Engineer: How does a nanobody grip a site made mostly of loops, where greasy side chains lie among charged groups and exposed backbone? That is the problem posed by this DUF6884 domain-containing protein.

The target sequence is: MSENTICIVPCGSKKIWDKEPEIGPTMAKNVYIGSFAGKCREYAEKFYPESWCILSAKYGFLFPEDIVPGPYNVSFNNKKSNPISLDELKAADSTQKLYKYDDIVVLGGKNYTKMVNDIFTDKHIYNPLSKCKGMGFMMQELNEAIKRNVPL

The starting nanobody is: AVQLQASGGGFVQPGGSLRLSCAASGFTSDDYFIGWFRQAPGKEREFVSAIDWIGGETYYADSVKGRFTISRDNSKNTVYLQMNSLRAEDTATYYCAATEGPLRFEPEYWTYWGQGTQVTVSS

Here is the predicted structure of the unmutated complex.
């Protein structure tokens, strides 16, 4: 089964330090605690357990065991927070590690998908949630795929 | 400007000990990992140890666990690497490094580098 596919999941504004402020540096896979981010992670861990990462507005692409140093408040939806730019993303070393994958699955809304397409103009990029009419429907699709053990 | 100054290298017999120091300055926040890499002749630079500056959590490469101890002294802005039970394979140039990003073990992710200090373990 070797496909050469990576699953990119969104981060989210709710982070472990909102709940456990003294926990200290934390692996990326445990940082994002919002419902949608958590469900996307659950999906990625089930279907792409060795090939998934998180797109962070501050750090760019984070691999699951990368250790994030502490709380931050940077969002792609808030330009005043100075999220990582497209040019910075394209140049980042973590982004360069993704060029080895032929296919990219991106979870999340249109903004994440557009950003991934703008970075990787020569890759096959698929968003299985692209036709969902909102986050509730996205959550439902992810839940159903997990329950039936078949990726979307 | 962040500056890192490593010191404390030298010659030691197998089984001996050395303590490396890394004096740090110029940080504008406390959200750093500071640590050590080493490079033996003909080999690539490799991760040795790191410490989370503010919280003090420590990380070690498998090859040095149980023999090396990283620590910090916030009042002196200094990180130490106590190296015990040294072996010939520990011979290398040791570099102090720091990063404001996530902790990753590959050297290309680390932003700031000090000059190396030589450690030679020889009978």
């Amino acid at each position: 089964m070797s496909e050469n596919t990576i699953c990119i999941v969104p981060c989210g504004s709710k982070k472990i330090w909102d709940k456990e402020p003294e926990i200290g540096p934390t692996m990326a896979k445990n940082v994002y605690i919002g419902s949608f981010a958590g469900k996307c992670r659950e999906y990625a861990e089930k279907f792409y357990p060795e090939s998934w990462c998180i797109l962070s507005a501050k750090y760019g692409f984070l691999f699951p065991e990368d250790i994030v140093p502490g709380p931050y408040n940077v969002s792609f939806n808030n330009k005043k927070s100075n999220p990582i730019s497209l040019d910075e993303l394209k140049a980042a070393d973590s982004t360069q590690k993704l060029y080895k994958y032929d296919d990219i699955v991106v979870l999340g809304g249109k903004n994440y998908t557009k950003m991934v397409n703008d970075i990787f103009t020569d890759k096959h990029i698929y968003n299985p949630l692209s036709k969902c009419k909102g986050m509730g429907f996205m959550m439902q699709e992810l839940n159903e795929a997990i329950k039936r053990n078949v990726p979307l | 400007a962040v500056q890192l100054q490593a010191s404390g290298g030298g010659f030691v017999q197998p089984g001996g000990s050395l303590r490396l120091s890394c004096a740090a300055s110029g940080f504008t926040s406390d959200d750093y990992f500071i640590g050590w890499f080493r490079q033996a002749p003909g080999k690539e630079r490799e991760f040795v140890s790191a410490i989370d500056w503010i919280g003090g959590e420590t990380y070690y490469a498998d090859s040095v666990k149980g023999r090396f101890t990283i620590s910090r002294d916030n009042s002196k802005n200094t990180v130490y690497l106590q190296m015990n039970s040294l072996r010939a394979e520990d011979t290398a140039t040791y570099y102090c490094a720091a990063t404001e990003g996530p902790l990753r073990f590959e050297p290309e992710y680390w932003t700031y580098w000090g000059q190396g200090t030589q450690v030679t373990v020889s009978s």

Analyst: The structures and binding effects are all computed, not measured, and may be mistaken. Numbering is sequential along each chain, with no antibody scheme. Each trial modifies the reference, meaning the best design so far, and is judged against it.

Engineer: Binder R104, in CDR3, lies against target D66, forms a salt bridge with it and hydrogen-bonds to the backbone of target F61. Describe how the R104->H variant binds compared with the reference.

Analyst: It is predicted to bind more weakly, so arginine stays. The variant has no reliable pose, but histidine is shorter and mostly uncharged, and probably cannot serve both the acid and the backbone.

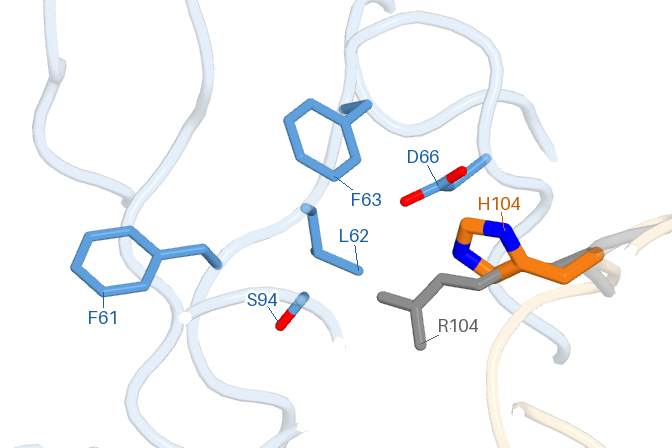
R104->H is overlaid on the reference pose, with the old side chain gray, the new one orange and target residues, including F61 and D66, blue. Throughout, dashed lines are the polar contacts of just the one model drawn; the description keeps to bonds found in a majority of the models.

Engineer: Binder E100, also in CDR3, only grazes target Y59. Indicate whether E100->Y raises, lowers or preserves binding.

Analyst: It lowers predicted binding, and the swap is dropped. The variant's placement is uncertain, and so faint an original contact does not explain the loss.

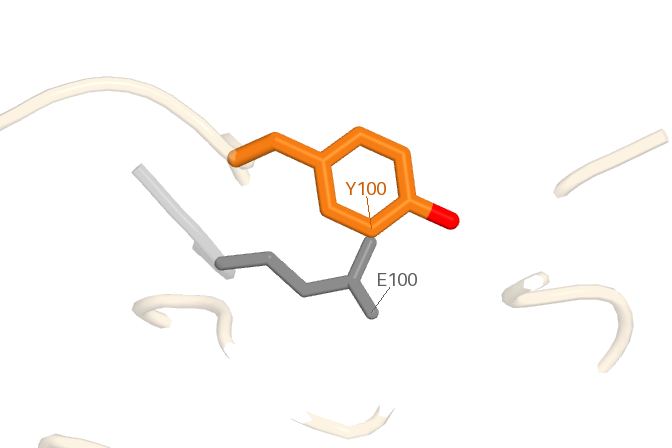
E100->Y is shown with no target residue close enough to draw.

Engineer: The binder's own Y59, in CDR2, rests on target I67. Is Y59->T better, worse or the same as the reference?

Analyst: Worse, by prediction, so tyrosine remains. No dependable pose emerges, though a small, branched threonine plausibly falls short of the isoleucine that the ring covers.

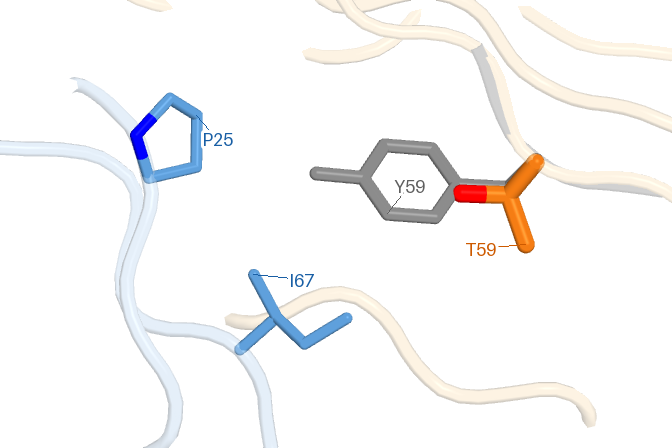
Binder Y59->T is laid onto the reference pose beside target P25 and I67.

Engineer: Binder Y109, in CDR3, lies against the target's helical residues D93, S94 and K97. State whether Y109->F is favourable or unfavourable.

Analyst: Neither; it looks neutral in the predictions, and the reference keeps tyrosine. Phenylalanine touches the same residues, suggesting that the ring supplies the contact and the hydroxyl adds little.

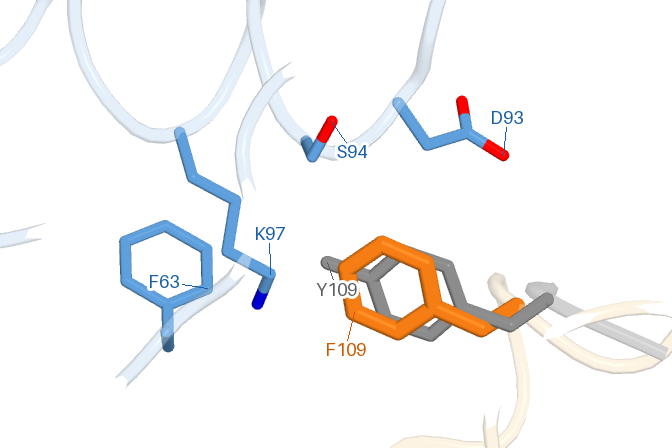
Y109->F appears with target F63, D93, S94 and K97.

Engineer: Binder L103, in CDR3, nestles against target I67, and their backbones share a hydrogen bond. Explain what L103->A does to binding.

Analyst: It is expected to impair binding, so leucine stays. The new contacts are unresolved. Alanine can still make a backbone hydrogen bond, so the likelier loss is the hydrophobic side chain that covers I67 and may steady that pairing.

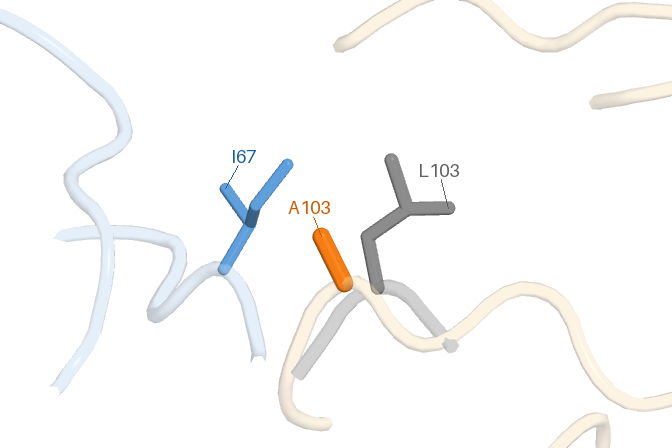
L103->A is superimposed on the reference pose next to target I67.

Engineer: Binder I34, in CDR1, has no lasting target contact, while P102, in CDR3, sits against target Y59 and L62. How does I34->V/P102->V bind compared with the reference?

Analyst: It is predicted to bind more tightly and becomes the reference. V102 keeps those neighbours and adds target D66, while binder D31 now meets target P69. Valine may fit the patch better or relieve proline's backbone constraint. V34 still makes no steady contact but could act indirectly, so neither swap can take the credit alone.

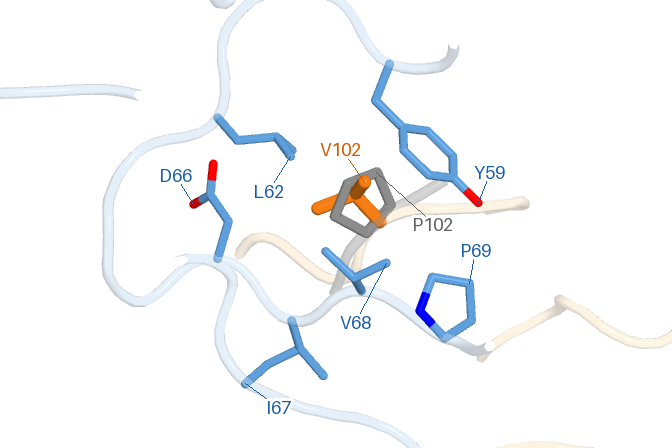
P102->V is shown among target residues including Y59, L62 and D66.

Engineer: Neither binder G55, in CDR2, nor F105, in CDR3, touches the target consistently. Does G55->S/F105->W raise, lower or preserve binding?

Analyst: It lowers computed binding sharply, and both swaps are discarded. There is no trustworthy pose, and the contacts offer no explanation. Either swap might disturb the shape of its loop.

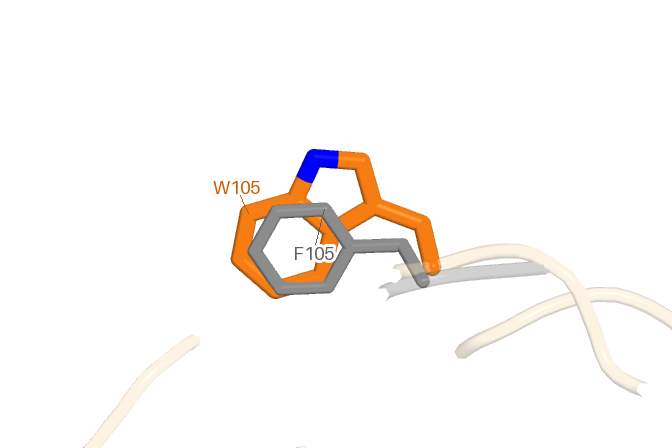
F105->W is overlaid on the reference pose, with no target residue near enough to show.

Engineer: Binder F33, in CDR1, leans on target P25 and P69. Is F33->Y better, worse or the same?

Analyst: Far worse in the predictions, so phenylalanine is kept. The variant cannot be placed with confidence. Tyrosine adds only a hydroxyl, which suggests that this spot lacks either room or a hydrogen-bond partner for it.

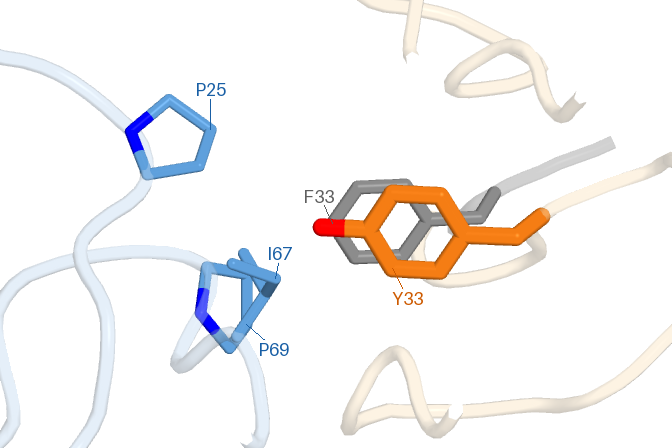
F33->Y is shown with target P25, I67 and P69.

Engineer: F33->G removes the binder ring that touches those two target prolines. State whether that is favourable or unfavourable.

Analyst: Strongly unfavourable, as modelled, and the reference stands. No clear pose results. Aromatic faces pack well against proline rings, and glycine presumably forfeits that surface while loosening the loop.

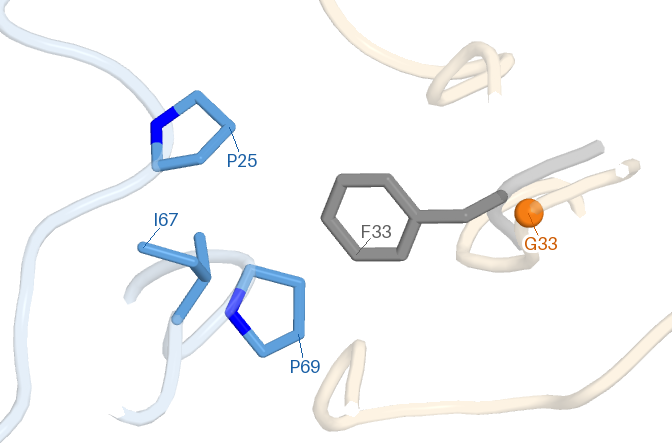
F33->G appears beside target P25, I67 and P69.

Engineer: Explain what F33->R does, with a long, charged side chain replacing the binder ring beside target P25 and P69.

Analyst: It is predicted to impair binding severely, so F33 stays. The pose is again uncertain. Taken with tyrosine and glycine, this suggests that bulk alone is insufficient and that the prolines favour a nonpolar ring.

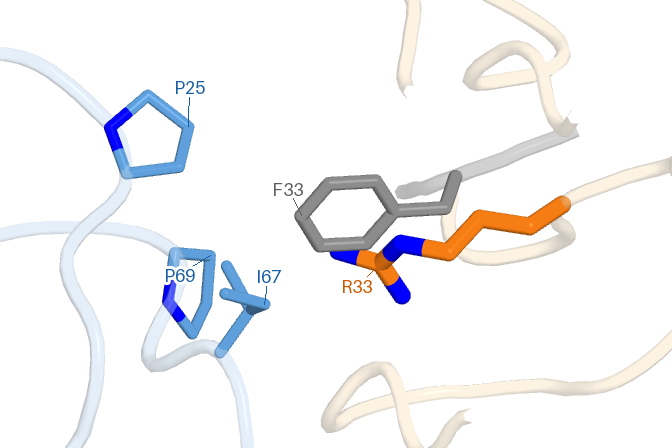
F33->R is drawn with target P25, I67 and P69.

Engineer: Back at binder Y59, which covers target I67, describe how the Y59->L variant binds compared with the reference.

Analyst: It is expected to bind far more weakly and is set aside. Its contacts cannot be assigned. Leucine is hydrophobic yet loses, as threonine does, so tyrosine's reach, flat shape or hydroxyl probably matters.

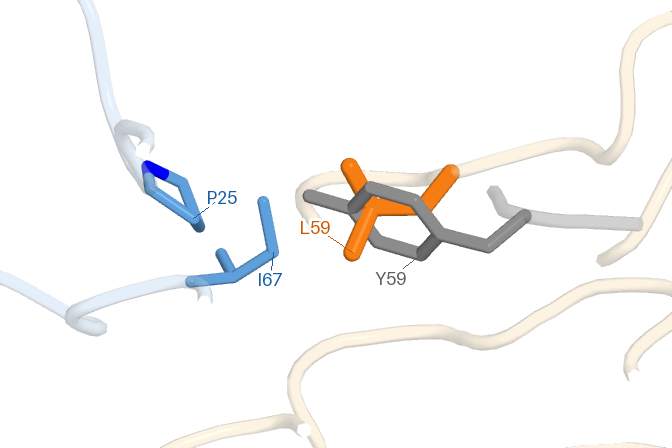
Binder Y59->L is shown near target P25 and I67.

Engineer: Binder R104 still engages target D66 and the F61 backbone. Indicate whether R104->N raises, lowers or preserves binding.

Analyst: It greatly lowers predicted binding and is not kept. No reliable structure is available. Asparagine can donate hydrogen bonds, but it has no charge to pair with D66 and is probably too short to reach F61.

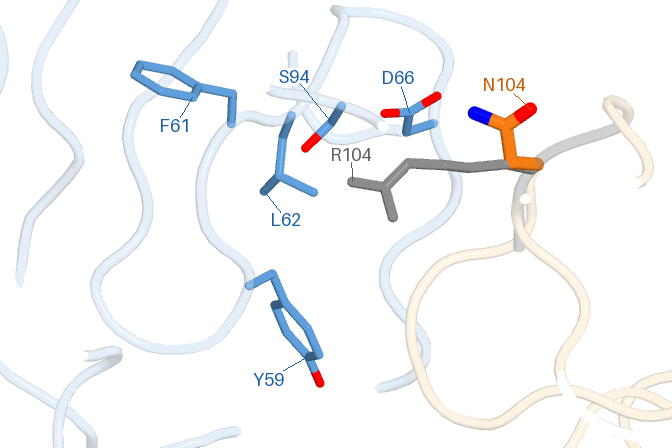
R104->N is laid onto the reference pose among target residues including F61, L62 and D66.

Engineer: Binder Y59 contacts target I67, and binder V102 contacts target Y59, L62 and D66. Is Y59->M/V102->H better, worse or the same?

Analyst: Far worse, as computed, and neither swap carries forward. The binding arrangement is unresolved. Methionine gives up the aromatic ring, while histidine brings a larger, polar group to valine's patch; either or both could be responsible.

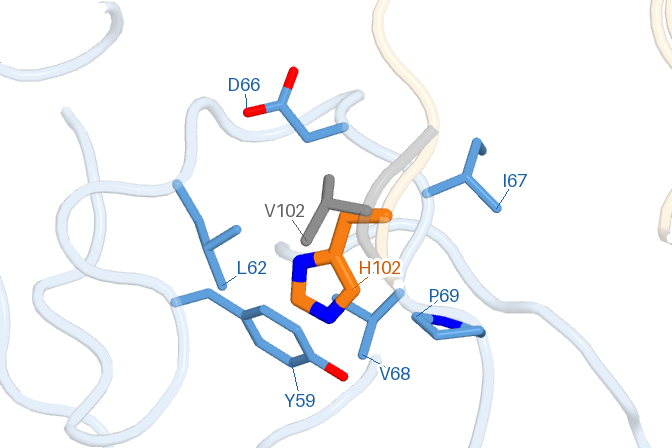
V102->H is superimposed on the reference pose near target Y59, L62, D66 and their neighbours.

Engineer: In the binder's CDR3, G101 brushes target Y59, I67 and P69, and E106 just reaches target K97. Is G101->L/E106->Q favourable or unfavourable?

Analyst: Highly unfavourable by prediction, leaving the reference unchanged. No convincing pose emerges. Leucine might crowd a close approach that glycine allows, and glutamine might lose an attraction to K97, but the trial cannot separate these effects.

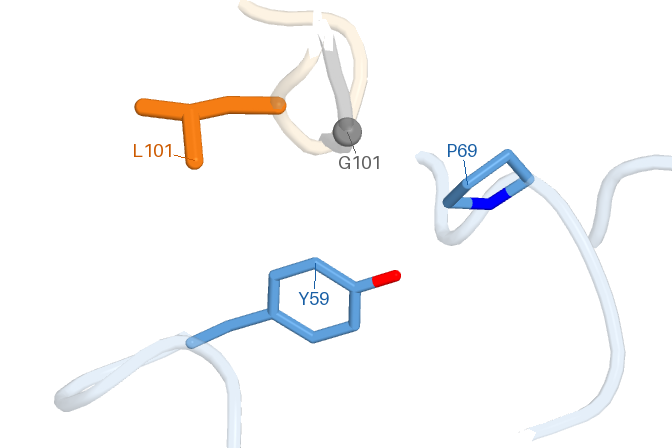
G101->L is overlaid on the reference pose beside target Y59 and P69.

Engineer: Binder E57, in CDR2, makes no persistent contact with the target. Explain what E57->S does to binding.

Analyst: It enhances modelled binding, and S57 joins the reference. Serine lightly touches target P25, which hardly accounts for the gain. Removing a long, charged side chain near a nonpolar patch may matter more than the new contact.

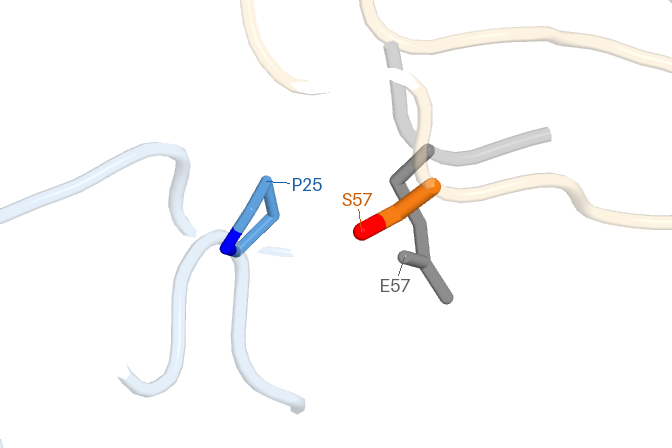
E57->S is shown with target P25.

Engineer: R104->L puts a hydrocarbon side chain where the binder's arginine meets target D66 and the F61 backbone. How does this variant bind compared with the reference?

Analyst: Far more weakly, according to the predictions, so R104 remains. The pose is undetermined, but leucine's side chain can form neither a salt bridge nor a hydrogen bond. Like histidine and asparagine, it points to a need for arginine's combination of length, charge and donors.

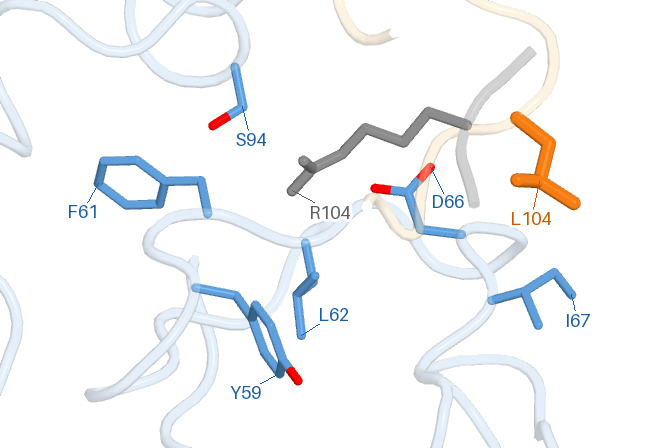
R104->L is laid onto the reference pose with target residues including F61, L62 and D66.

Engineer: Binder D52, in CDR2, sits against target P25. Indicate whether D52->F raises, lowers or preserves binding.

Analyst: It raises predicted binding greatly, and this variant becomes the reference. F52 retains the contact with P25 and extends to target P69. Proline's side chain offers a carboxylate no partner to replace lost water, so a nonpolar ring probably covers this surface more fully and at lower cost.

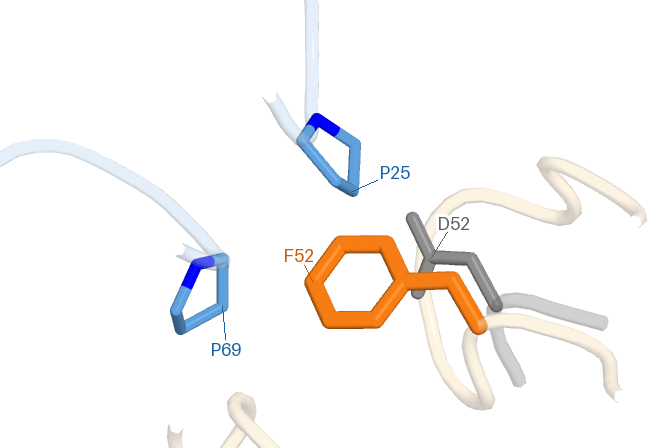
D52->F appears with target P25 and P69.

Engineer: Which design is best overall?

Analyst: The one carrying I34->V/D52->F/E57->S/P102->V. It is predicted to bind far better than the start, and its interface is modelled with confidence.

Its sequence is: AVQLQASGGGFVQPGGSLRLSCAASGFTSDDYFVGWFRQAPGKEREFVSAIFWIGGSTYYADSVKGRFTISRDNSKNTVYLQMNSLRAEDTATYYCAATEGVLRFEPEYWTYWGQGTQVTVSS

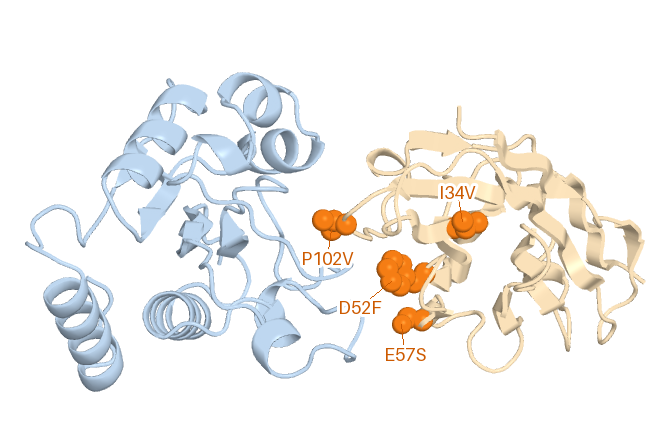
The whole final complex shows the target in pale blue and the binder in pale orange, with side chains that differ from the start as orange spheres.

Engineer: What does this target want from a binder?

Analyst: The predictions favour nonpolar rings over target P25 and P69, supplied by binder F33 and F52, with the binder's small S57 and its D31 alongside. Target I67 is best served by binder Y59 and L103, the latter also pairing with its backbone. Binder V102 fits against target Y59, L62 and D66, although its benefit appears only together with V34.

The favoured polar anchor is binder R104, spanning target D66 and the F61 backbone. At the helix, binder E108 forms a salt bridge with target K97, which no trial tests, and binder position 109 accepts tyrosine or phenylalanine.

The predictions argue against acids at binder positions 52 and 57, a hydroxyl, charge or missing ring at 33, smaller side chains at 59 or 103, and replacing R104. They also advise care with added bulk at loop positions such as 100, even where target contact is minimal.